The binder covered a mostly helical surface of the plasmid-encoded fimbriae regulation protein from Enterobacterales, where a hydrophobic patch around a tryptophan lay among glutamates, arginines and other aromatic side chains.

Target sequence: MMLNRKDADYYLGKEIMLARIRRGALIPAKVNEEHFWLLIGISSIHSEKIIQALRDYLVFGVSRKDVCERYEVNNGYFSTSLNRLSRISQAAAQMVVYYS

Starting antibody Fv: VH: EVQLVQSGAEVKKPGSSVKVSCKASGGLFILYAISWVRQAPGQGLEWMGAIMLLIRYTNYAQKFQGRVTITADESTSTAYMELSSLRSEDTAVYYCARDALGRYGLAYWGQGTLVTVSS VL: NFMLTQPHSVSESPGKTVTISCTRSSGSIRGFRVQWYQQRPGSAPTTVIYENNKRPSGVPDRFSGSIDSSSNSASLTISGLKTEDEADYYCQSSGTTLFYYIFGGGTKLTVL

Predicted starting complex, target first:
């Protein structure tokens, strides 16, 4: 596709996002809900409030501000928990070869 | 295709217990939450509790805390609800329902199990 | 804890439009997604609206859902009313407790 730069930028942006997802990146609003629960299941995250905040953010695309307010979760605790889940997702993405 | 098939109707005496089964087919059983909902004759729907094996989670409505036990067996893809110390007001149809994890809410329902409590 | 309040009954003629309300007693209606279930006599409930305003596959587009933050309520609207729409309708929502659901008291829809 070499029609114009806007079209090329669009397709490159999609490829970069897909590459990040294949490496285990968790994109807000883009995480499949069954995938989310599998990640939680292998995590040590146990707080019901943080789990619900993470689900609304990652699966349903509710803003970070709104999920922290809705579930009364400290913003720093949310960030720490999101980072933990992201690292688990990245490790899980590397494990795919051992199950295929 | 997800299907939930419940055990048959039961007649119980006051003070006894009942255990209703809910066998799931289709999909990955451990991943989904199974809720139990009852409906007394002529009355509305009342959520009783839920279980999700993957995260080892159970929760019960406060009204039933101490009388209800919800369990599941992954090897048979079957959830169970046991209600103890039965009273006449526990006469109801008991449903199991699979939570579609926020998409359709309780998207798949069993056929219901009538439990009649009479002396 | 919160309650969801529905009218006990509504009725309307075939071809007309009916709206069933669902008012949340505490916490914001916008904060938690609302589902609507239809239950015909002798049958298990089925979902007609999820996530406030979305329809499952196979549900006619004459079923619609909405929320209104100012009245802290949700509404189920059925247009082009048909006799097979005669059923009980329940709203359902949640709070901050995981997998903890509250149903409204239910509304009997009569199609005259």
């Amino acid at each position: 596709m070499m029609l114009n730069r806007k079209d090329a930028d669009y397709y490159l942006g999609k490829e970069i996002m897909l590459a990040r997802i294949r490496r285990g990146a968790l994109i807000p609003a883009k995480v499949n809900e069954e995938h989310f629960w599998l990640l939680i299941g292998i995590s040590s995250i146990h707080s019901e409030k943080i789990i619900q905040a993470l689900r609304d953010y990652l699966v349903f695309g509710v803003s970070r501000k709104d999920v922290c307010e809705r579930y009364e979760v400290n913003n720093g605790y949310f960030s720490t928990s999101l980072n933990r889940l992201s690292r688990i997702s990245q490790a899980a993405a590397q494990m795919v070869v051992y199950y295929s | 295709e997800v299907q939930l098939v419940q055990s048959g109707a039961e007649v119980k005496k006051p003070g006894s217990s009942v255990k209703v089964s809910c066998k799931a087919s289709g999909g990955l059983f451990i991943l989904y939450a199974i809720s139990w909902v009852r409906q007394a004759p002529g009355q509305g729907l009342e959520w009783m509790g839920a279980i999700m094996l993957l995260i080892r989670y159970t929760n019960y409505a406060q009204k039933f805390q101490g009388r209800v036990t919800i369990t599941a067996d992954e090897s048979t893809s079957t959830a169970y609800m046991e209600l103890s110390s039965l009273r006449s007001e526990d006469t109801a149809v008991y449903y199991c329902a699979r939570d579609a994890l926020g998409r359709y809410g309780l998207a798949y329902w069993g056929q219901g199990t009538l439990v009649t409590v009479s002396s | 804890n919160f309650m969801l309040t529905q009218p006990h009954s509504v009725s309307e003629s075939p071809g007309k439009t009916v709206t069933i309300s669902c008012t949340r007693s505490s916490g914001s209606i916008r904060g938690f997604r609302v589902q609507w279930y239809q239950q015909r006599p002798g049958s298990a409930p089925t979902t007609v609206i999820y996530e406030n305003n979305k329809r499952p596959s196979g549900v006619p587009d004459r079923f619609s859902g909405s929320i209104d933050s100012s009245s802290n309520s949700a509404s189920l609207t059925i247009s082009g009313l048909k006799t097979e729409d005669e059923a009980d309708y329940y709203c359902q929502s949640s709070g901050t407790t995981l997998f903890y659901y509250i149903f409204g008291g239910g509304t009997k829809l009569t199609v005259l």

All structures and binding effects came from computation, not experiment. Numbering runs sequentially along each chain; binder residues are marked VH or VL, and unmarked residues belong to the target.

Initially, VH Met52, VH Leu54, VH Ile55, VH Leu101, VL Leu98 and VL Phe99 surrounded the target's Trp37, while other VL residues reached Gln52, Asp56, Phe60 and Arg70. Each candidate was built from, and compared with, the best design so far, called the working design.

## Candidate 1

VH L101S + VL G31A was predicted to bind better and became the working design. In CDR-H3, VH Leu101 had rested against Glu33 and Trp37, whereas serine only grazed Glu33 and Glu34. In CDR-L1, VL Ala31 kept glycine's backbone hydrogen bond to Arg70. A small polar residue may suit the two glutamates better than leucine, although the swaps' contributions could not be separated.

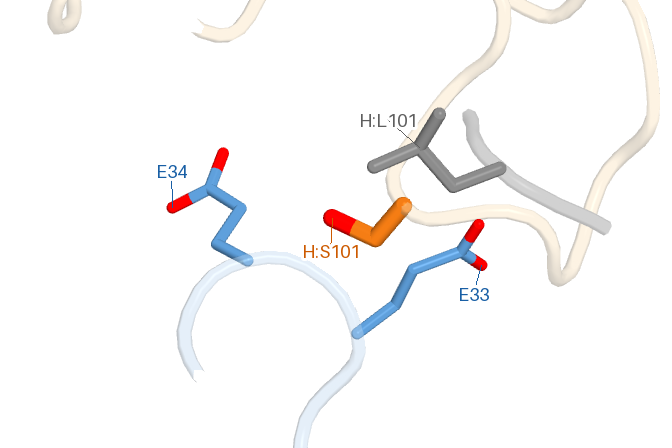
VH L101S beside Glu33 and Glu34, with the old binder laid onto the new pose, the old side chain gray, the new one orange and target residues blue. Throughout, dashed lines are the polar contacts of just the one model drawn; the discussion ignores those that don't recur across predictions.

## Candidate 2

VH L28F + VL E51Y + VL T96N + VL L98P scored far below the working design and was discarded. No reliable pose emerged, so the new contacts were unknown. VL Leu98 had lain against Trp37, Glu48 and Gln52, with a backbone hydrogen bond to Glu48. Proline, which restricts the backbone and lacks an amide hydrogen, may have disturbed this part of CDR-L3, but the other swaps also altered positions facing the target.

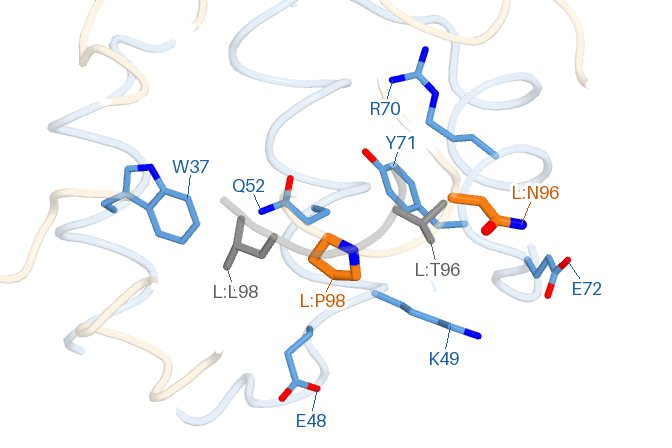
VL L98P + VL T96N, with target residues including Trp37, Glu48, Gln52 and Tyr71.

## Candidate 3

The calculation disfavored VH Y57K + VL F32Y + VL R33P + VL T96Y. VH Lys57 replaced a hydrogen bond to Glu48 with a salt bridge, but CDR-L1 gave up much of its hold. VL Tyr32 did not retain the packing on Arg70, and VL Pro33 lost both the Asp56 salt bridge and the Phe60 contact. VL Tyr96 also lacked threonine's contact with Tyr71. These losses plausibly outweighed the new charge pair.

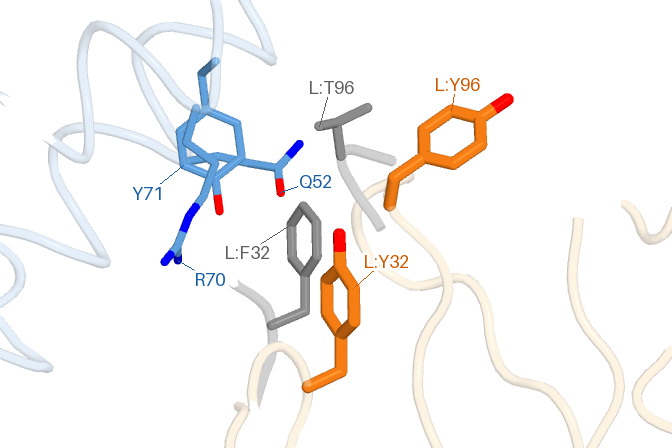
VL T96Y + VL F32Y near Gln52, Arg70 and Tyr71.

## Candidate 4

VL S94E + VL T97S scored about level with the working design and was not kept. Both sites were peripheral: VL position 94 had no stable target contact with either residue, and VL Ser97 brushed Glu48 and Gln52 as threonine had. Elsewhere, Glu34 exchanged a salt bridge with VH Arg98 for a hydrogen bond and packing with VH Tyr32.

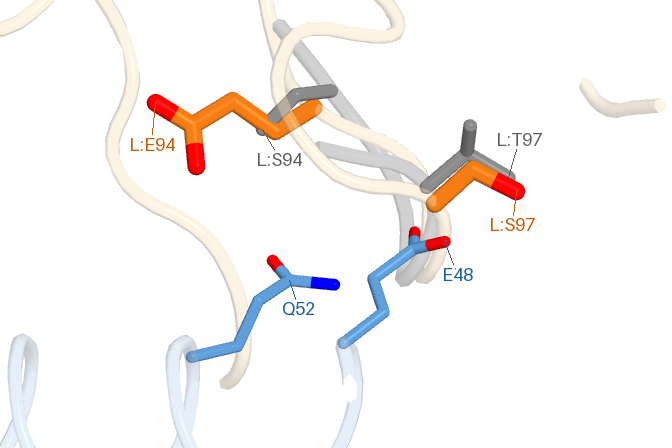
VL T97S + VL S94E with Glu48 and Gln52.

## Candidate 5

VH T58I + VH Y104G was superior by the score and was carried forward. VH position 58 made no steady target contact before or after, and VH Gly104 only skimmed Glu33, where tyrosine had held no lasting contact. Glu34 again switched from VH Arg98 to VH Tyr32, but that exchange had accompanied no gain in candidate 4. The contacts therefore left the improvement unexplained.

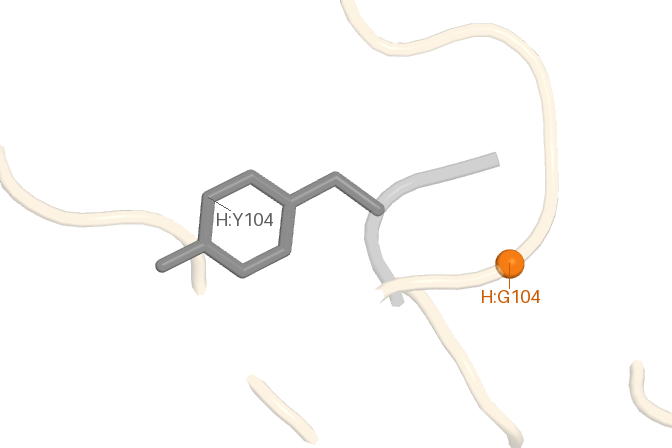
VH Y104G, with the old binder laid onto the new pose and no target residue near enough to draw.

## Candidate 6

VL A31V + VL T96D was expected to hurt binding and was dropped. Valine added packing against Arg70, while aspartate kept the backbone hydrogen bond to Gln52 but lost Tyr71. The backbone bond from VH Gly102 to Glu33 also disappeared. One possible cost was drawing a carboxylate partly out of water without giving it a charged partner.

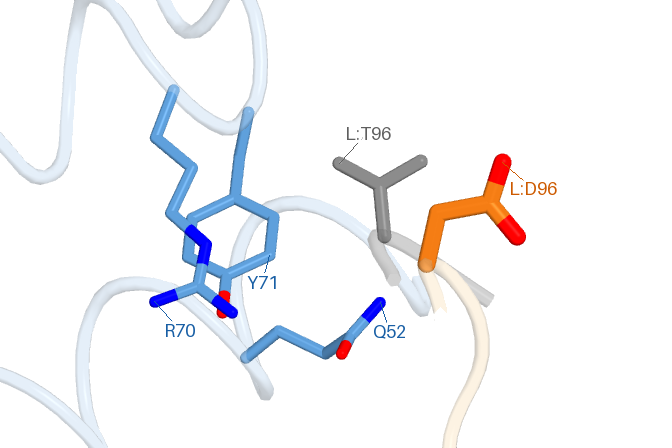
VL T96D beside Gln52, Arg70 and Tyr71.

## Candidate 7

VH L31Y + VH R56Q was predicted to bind far worse. In CDR-H1, VH Leu31 had fitted against Glu34, Trp37 and Leu38; tyrosine retained only Leu38. VH Gln56 lost a marginal contact with His46. Across the interface, VL Arg33 lost its salt bridge to Asp56 and VL Glu51 left Phe60, suggesting that the larger ring may have shifted the whole binder.

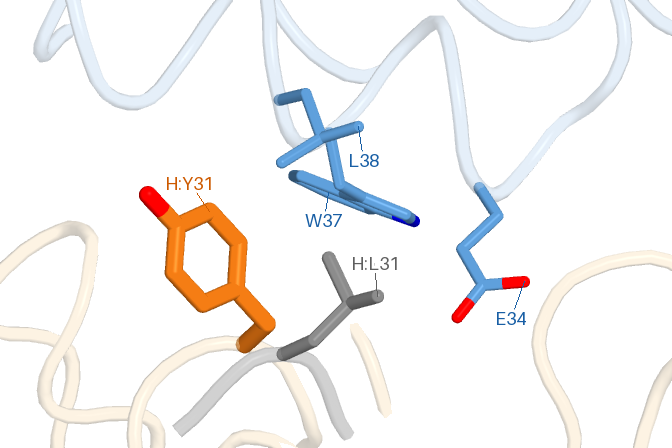
VH L31Y with Glu34, Trp37 and Leu38.

## Candidate 8

The calculation favored VH L54I + VH D99G, and both swaps entered the working design. In CDR-H2, isoleucine touched Trp37 and Gly41 just as leucine had, and VH position 99 remained without a stable contact. The gains lay elsewhere: VH Ile55 reached Ile40, and the VL Leu98 backbone bonded to Glu48. Either isoleucine's branching close to the backbone or glycine's flexibility may have let the loops settle differently.

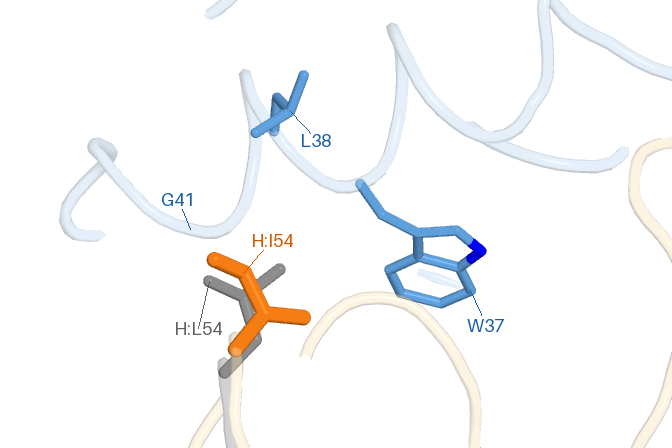
VH L54I with Trp37, Leu38 and Gly41.

## Candidate 9

VH I55V + VH S101A scored below the working design. Valine still met Trp37 and Ile40, and alanine stayed at the fringe of Glu33 and Glu34, losing only a faint contact with Asn32. The contacts explained little, though a shorter hydrophobic side chain or the missing hydroxyl could have mattered.

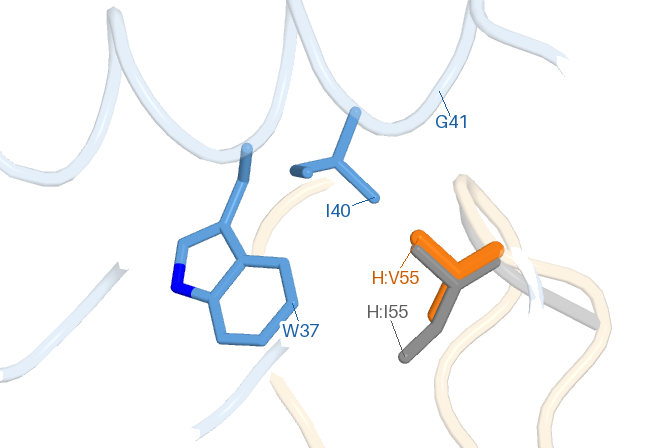
VH I55V near Trp37, Ile40 and Gly41.

## Candidate 10

VH I54L + VH Y57F + VH R103Q + VL T96D was inferior by the score. VH Leu54 added Leu38 to its contacts, but VH Phe57, lacking tyrosine's hydroxyl, only grazed Glu48. VH Gln103 remained as peripheral as arginine. VL Asp96 again lost Tyr71, making this the second disfavored combination with an acid there.

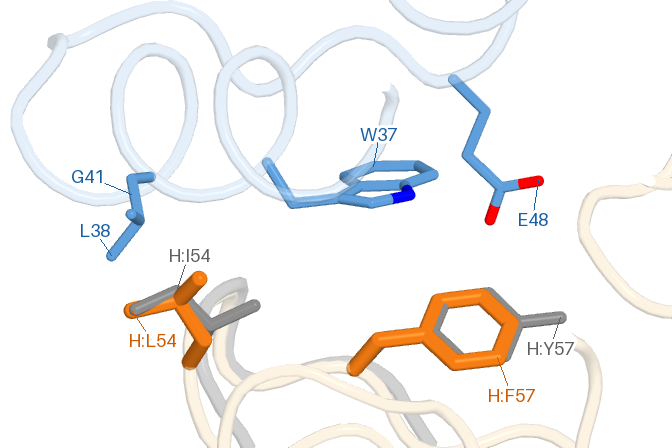
VH I54L + VH Y57F with Trp37, Leu38, Gly41 and Glu48.

## Candidate 11

VH I54L + VH S101L + VH G104F + VL A31G was strongly disfavored by the calculation. VH Phe104 gained packing on Arg55 and Phe60, but VL Gly31 lost alanine's packing on Arg70. VH Leu101 pressed against Glu34, which lost its hydrogen bond and packing with VH Tyr32. Giving that carboxylate a nonpolar neighbor in place of a polar partner may have been costly.

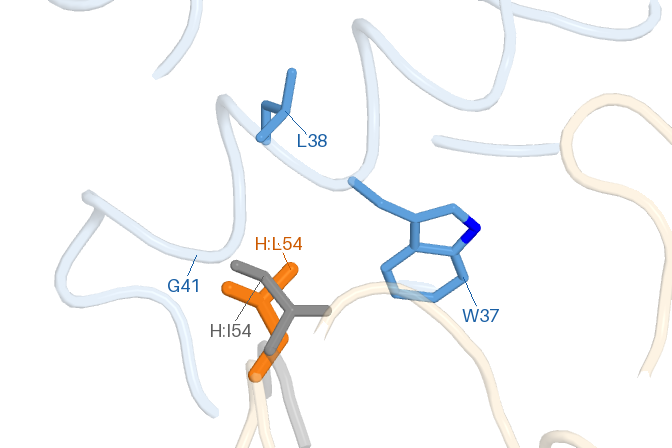
VH I54L beside Trp37, Leu38 and Gly41.

## Candidate 12

VH L31W + VH S101T scored far below the working design. The complex could not be modelled with confidence. VH Leu31 had sat against Glu34 and Leu38, and the result resembled that with tyrosine there, hinting at too little room for a large ring. A contribution from threonine could not be excluded.

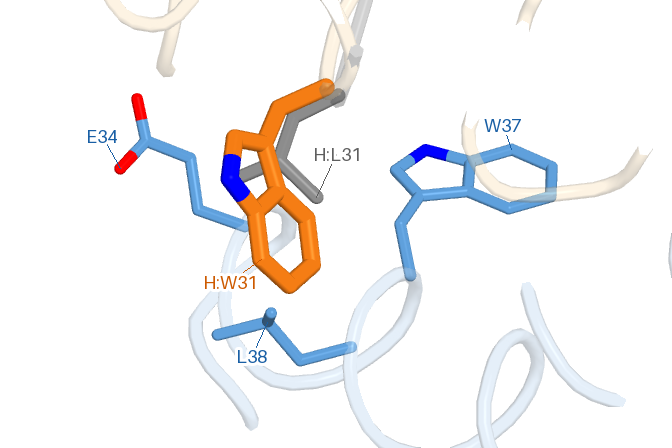
VH L31W laid onto the earlier design's pose, with Glu34, Trp37 and Leu38.

## Candidate 13

Worse binding was predicted for VL F32M + VL G95A. VL Phe32 had spanned Arg70 and Tyr71, whereas methionine reached only Tyr71, perhaps because a flat ring lies better along arginine. VL Ala95 lost glycine's slight contact with Gln52. Packing of VH Ile54 on Trp37 and VH Ile55 on Ile40 also disappeared.

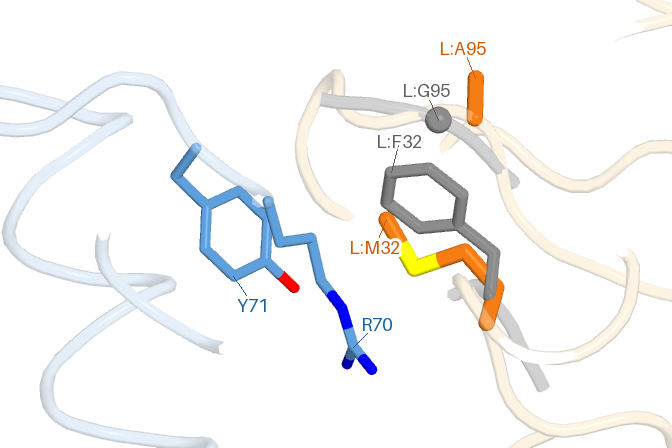
VL F32M + VL G95A with Arg70 and Tyr71.

## Candidate 14

VL S94E + VL T96L + VL Y100G + VL Y101V was expected to help and became the working design. Of these CDR-L3 positions, only VL 96 engaged the target, and leucine kept the Gln52 backbone bond while losing Tyr71. That loss alone was thus an unlikely explanation for the earlier setbacks. VH Ile54 gained Leu38 and VH Tyr57 hydrogen-bonded to Glu48, so the benefit may have been indirect, through a reshaped loop.

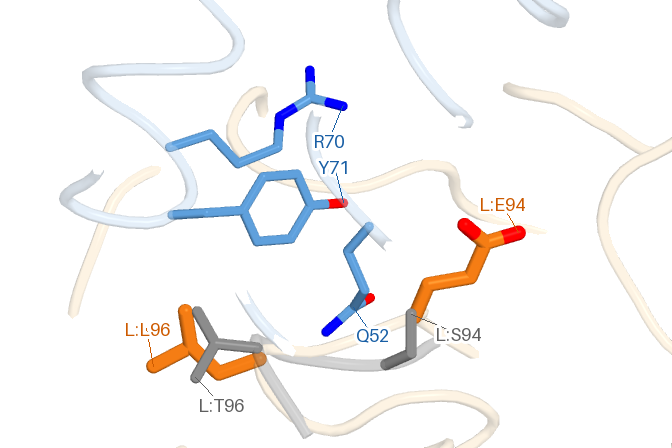
VL T96L + VL S94E with Gln52, Arg70 and Tyr71.

## Candidate 15

VH S101G + VL L98I was inferior by the score. Glycine formed a hydrogen bond with the Glu34 backbone, and isoleucine added Glu48 and Ile51 to leucine's contacts with Trp37 and Gln52. However, VH Ile54 lost Trp37, and VH Gly102 lost its bond to Glu33. Local gains may have come at the expense of more valuable contacts.

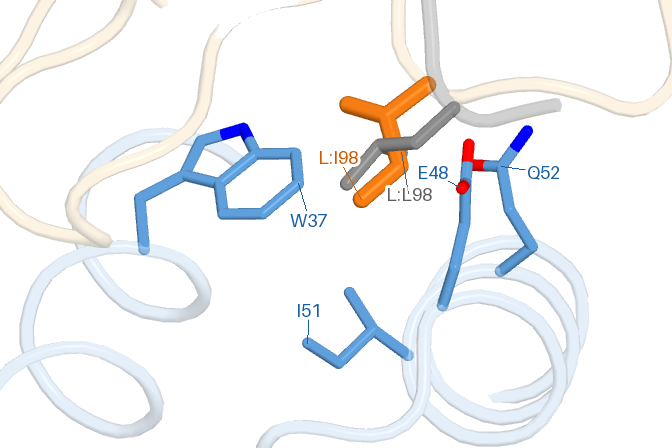
VL L98I among Trp37, Glu48, Ile51 and Gln52.

## Candidate 16

The calculation strongly disfavored VH S101L + VL L96I. VL Ile96 kept the Gln52 bond and recovered Tyr71, while VH Leu101 lay against Glu33 and Glu34, which serine had only brushed. As in candidate 11, leucine may have shielded acidic groups from water without offering a hydrogen bond.

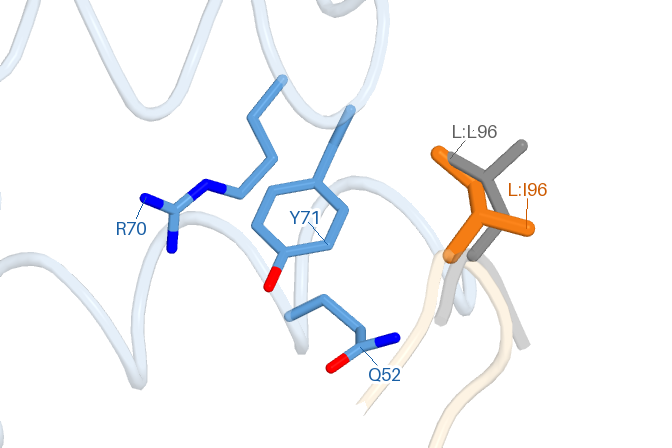
VL L96I near Gln52, Arg70 and Tyr71.

## Candidate 17

VH M52K + VH Y57L was predicted to bind worse. Lysine still touched Trp37, but brought a charge to a hydrophobic cluster. Leucine kept the packing on Glu48 without tyrosine's hydrogen bond. VH Asn59 bonded to Glu48 instead, while VH Tyr32 lost Glu34. Either swap could have carried the penalty.

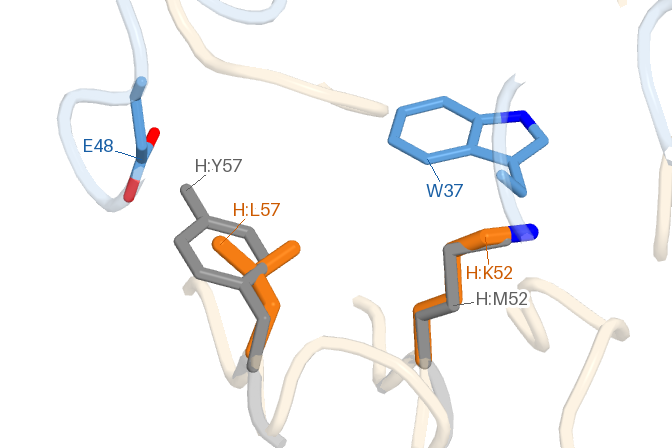
VH Y57L + VH M52K with Trp37 and Glu48.

## Candidate 18

VH I54L + VH G99D + VH S101L + VL A31G, which restored four starting residues, scored far below the working design. VH Leu54 traded Leu38 for Gly41, VH Asp99 made no steady contact, and VL Gly31 lost the Arg70 hydrogen bond. VH Leu101 again leaned on Glu34, and packing on Phe60 and Tyr71 diminished. The result supported the earlier swaps as a group.

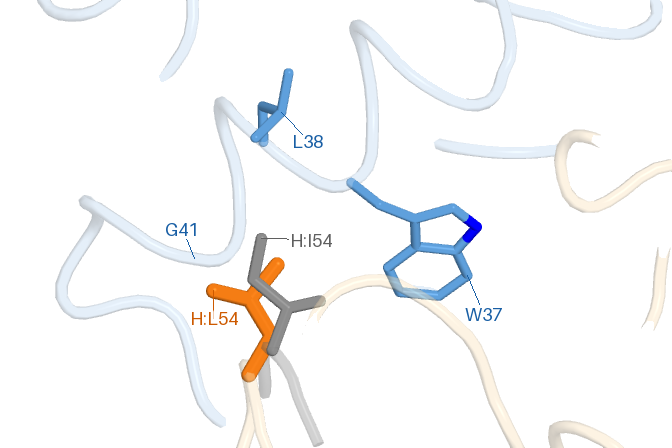
VH I54L with Trp37, Leu38 and Gly41.

## The resulting design

Candidate 14 was the best overall and was predicted to bind far better than the start. It combined its own swaps with those of candidates 1, 5 and 8.

Final sequence: VH: EVQLVQSGAEVKKPGSSVKVSCKASGGLFILYAISWVRQAPGQGLEWMGAIMLIIRYINYAQKFQGRVTITADESTSTAYMELSSLRSEDTAVYYCARGASGRGGLAYWGQGTLVTVSS VL: NFMLTQPHSVSESPGKTVTISCTRSSGSIRAFRVQWYQQRPGSAPTTVIYENNKRPSGVPDRFSGSIDSSSNSASLTISGLKTEDEADYYCQSEGLTLFGVIFGGGTKLTVL

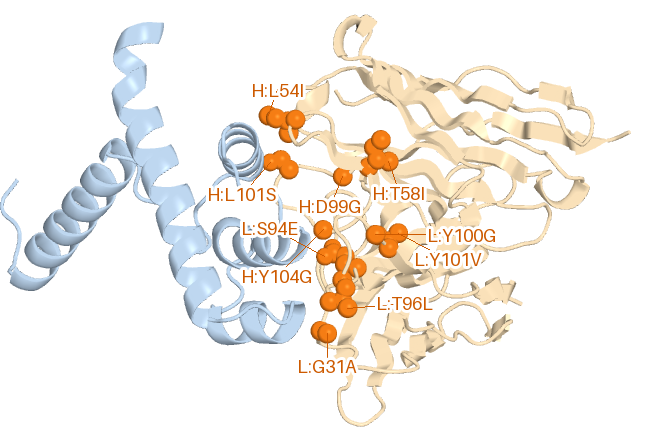
The whole final complex, with the target pale blue, the binder pale orange and side chains that differ from the start as orange spheres.

## What the target wanted

Because swaps always came in groups, preferences at single positions remained inferences. The predictions favored a hydrophobic collar around Trp37, extending to Leu38 and Ile40, built from VH Leu31, VH Met52, VH Ile54, VH Ile55, VL Leu98 and VL Phe99. Around it, they favored tyrosines at VH 32 and VH 57 bonding to Glu34 and Glu48, VL Arg33 pairing with Asp56, and VL Phe32 against Arg70 and Tyr71. Backbone bonds from VH Gly102, VL Ala31 and VL Leu96 held Glu33, Arg70 and Gln52, respectively. CDR-H3 fared best with serine at VH 101 and glycines at VH 99 and VH 104.

The predictions disfavored combinations containing large aromatics at VH 31, leucine at VH 101, lysine at VH 52, aspartate at VL 96, or proline at VL 33 or VL 98, as well as those that removed VH Tyr57.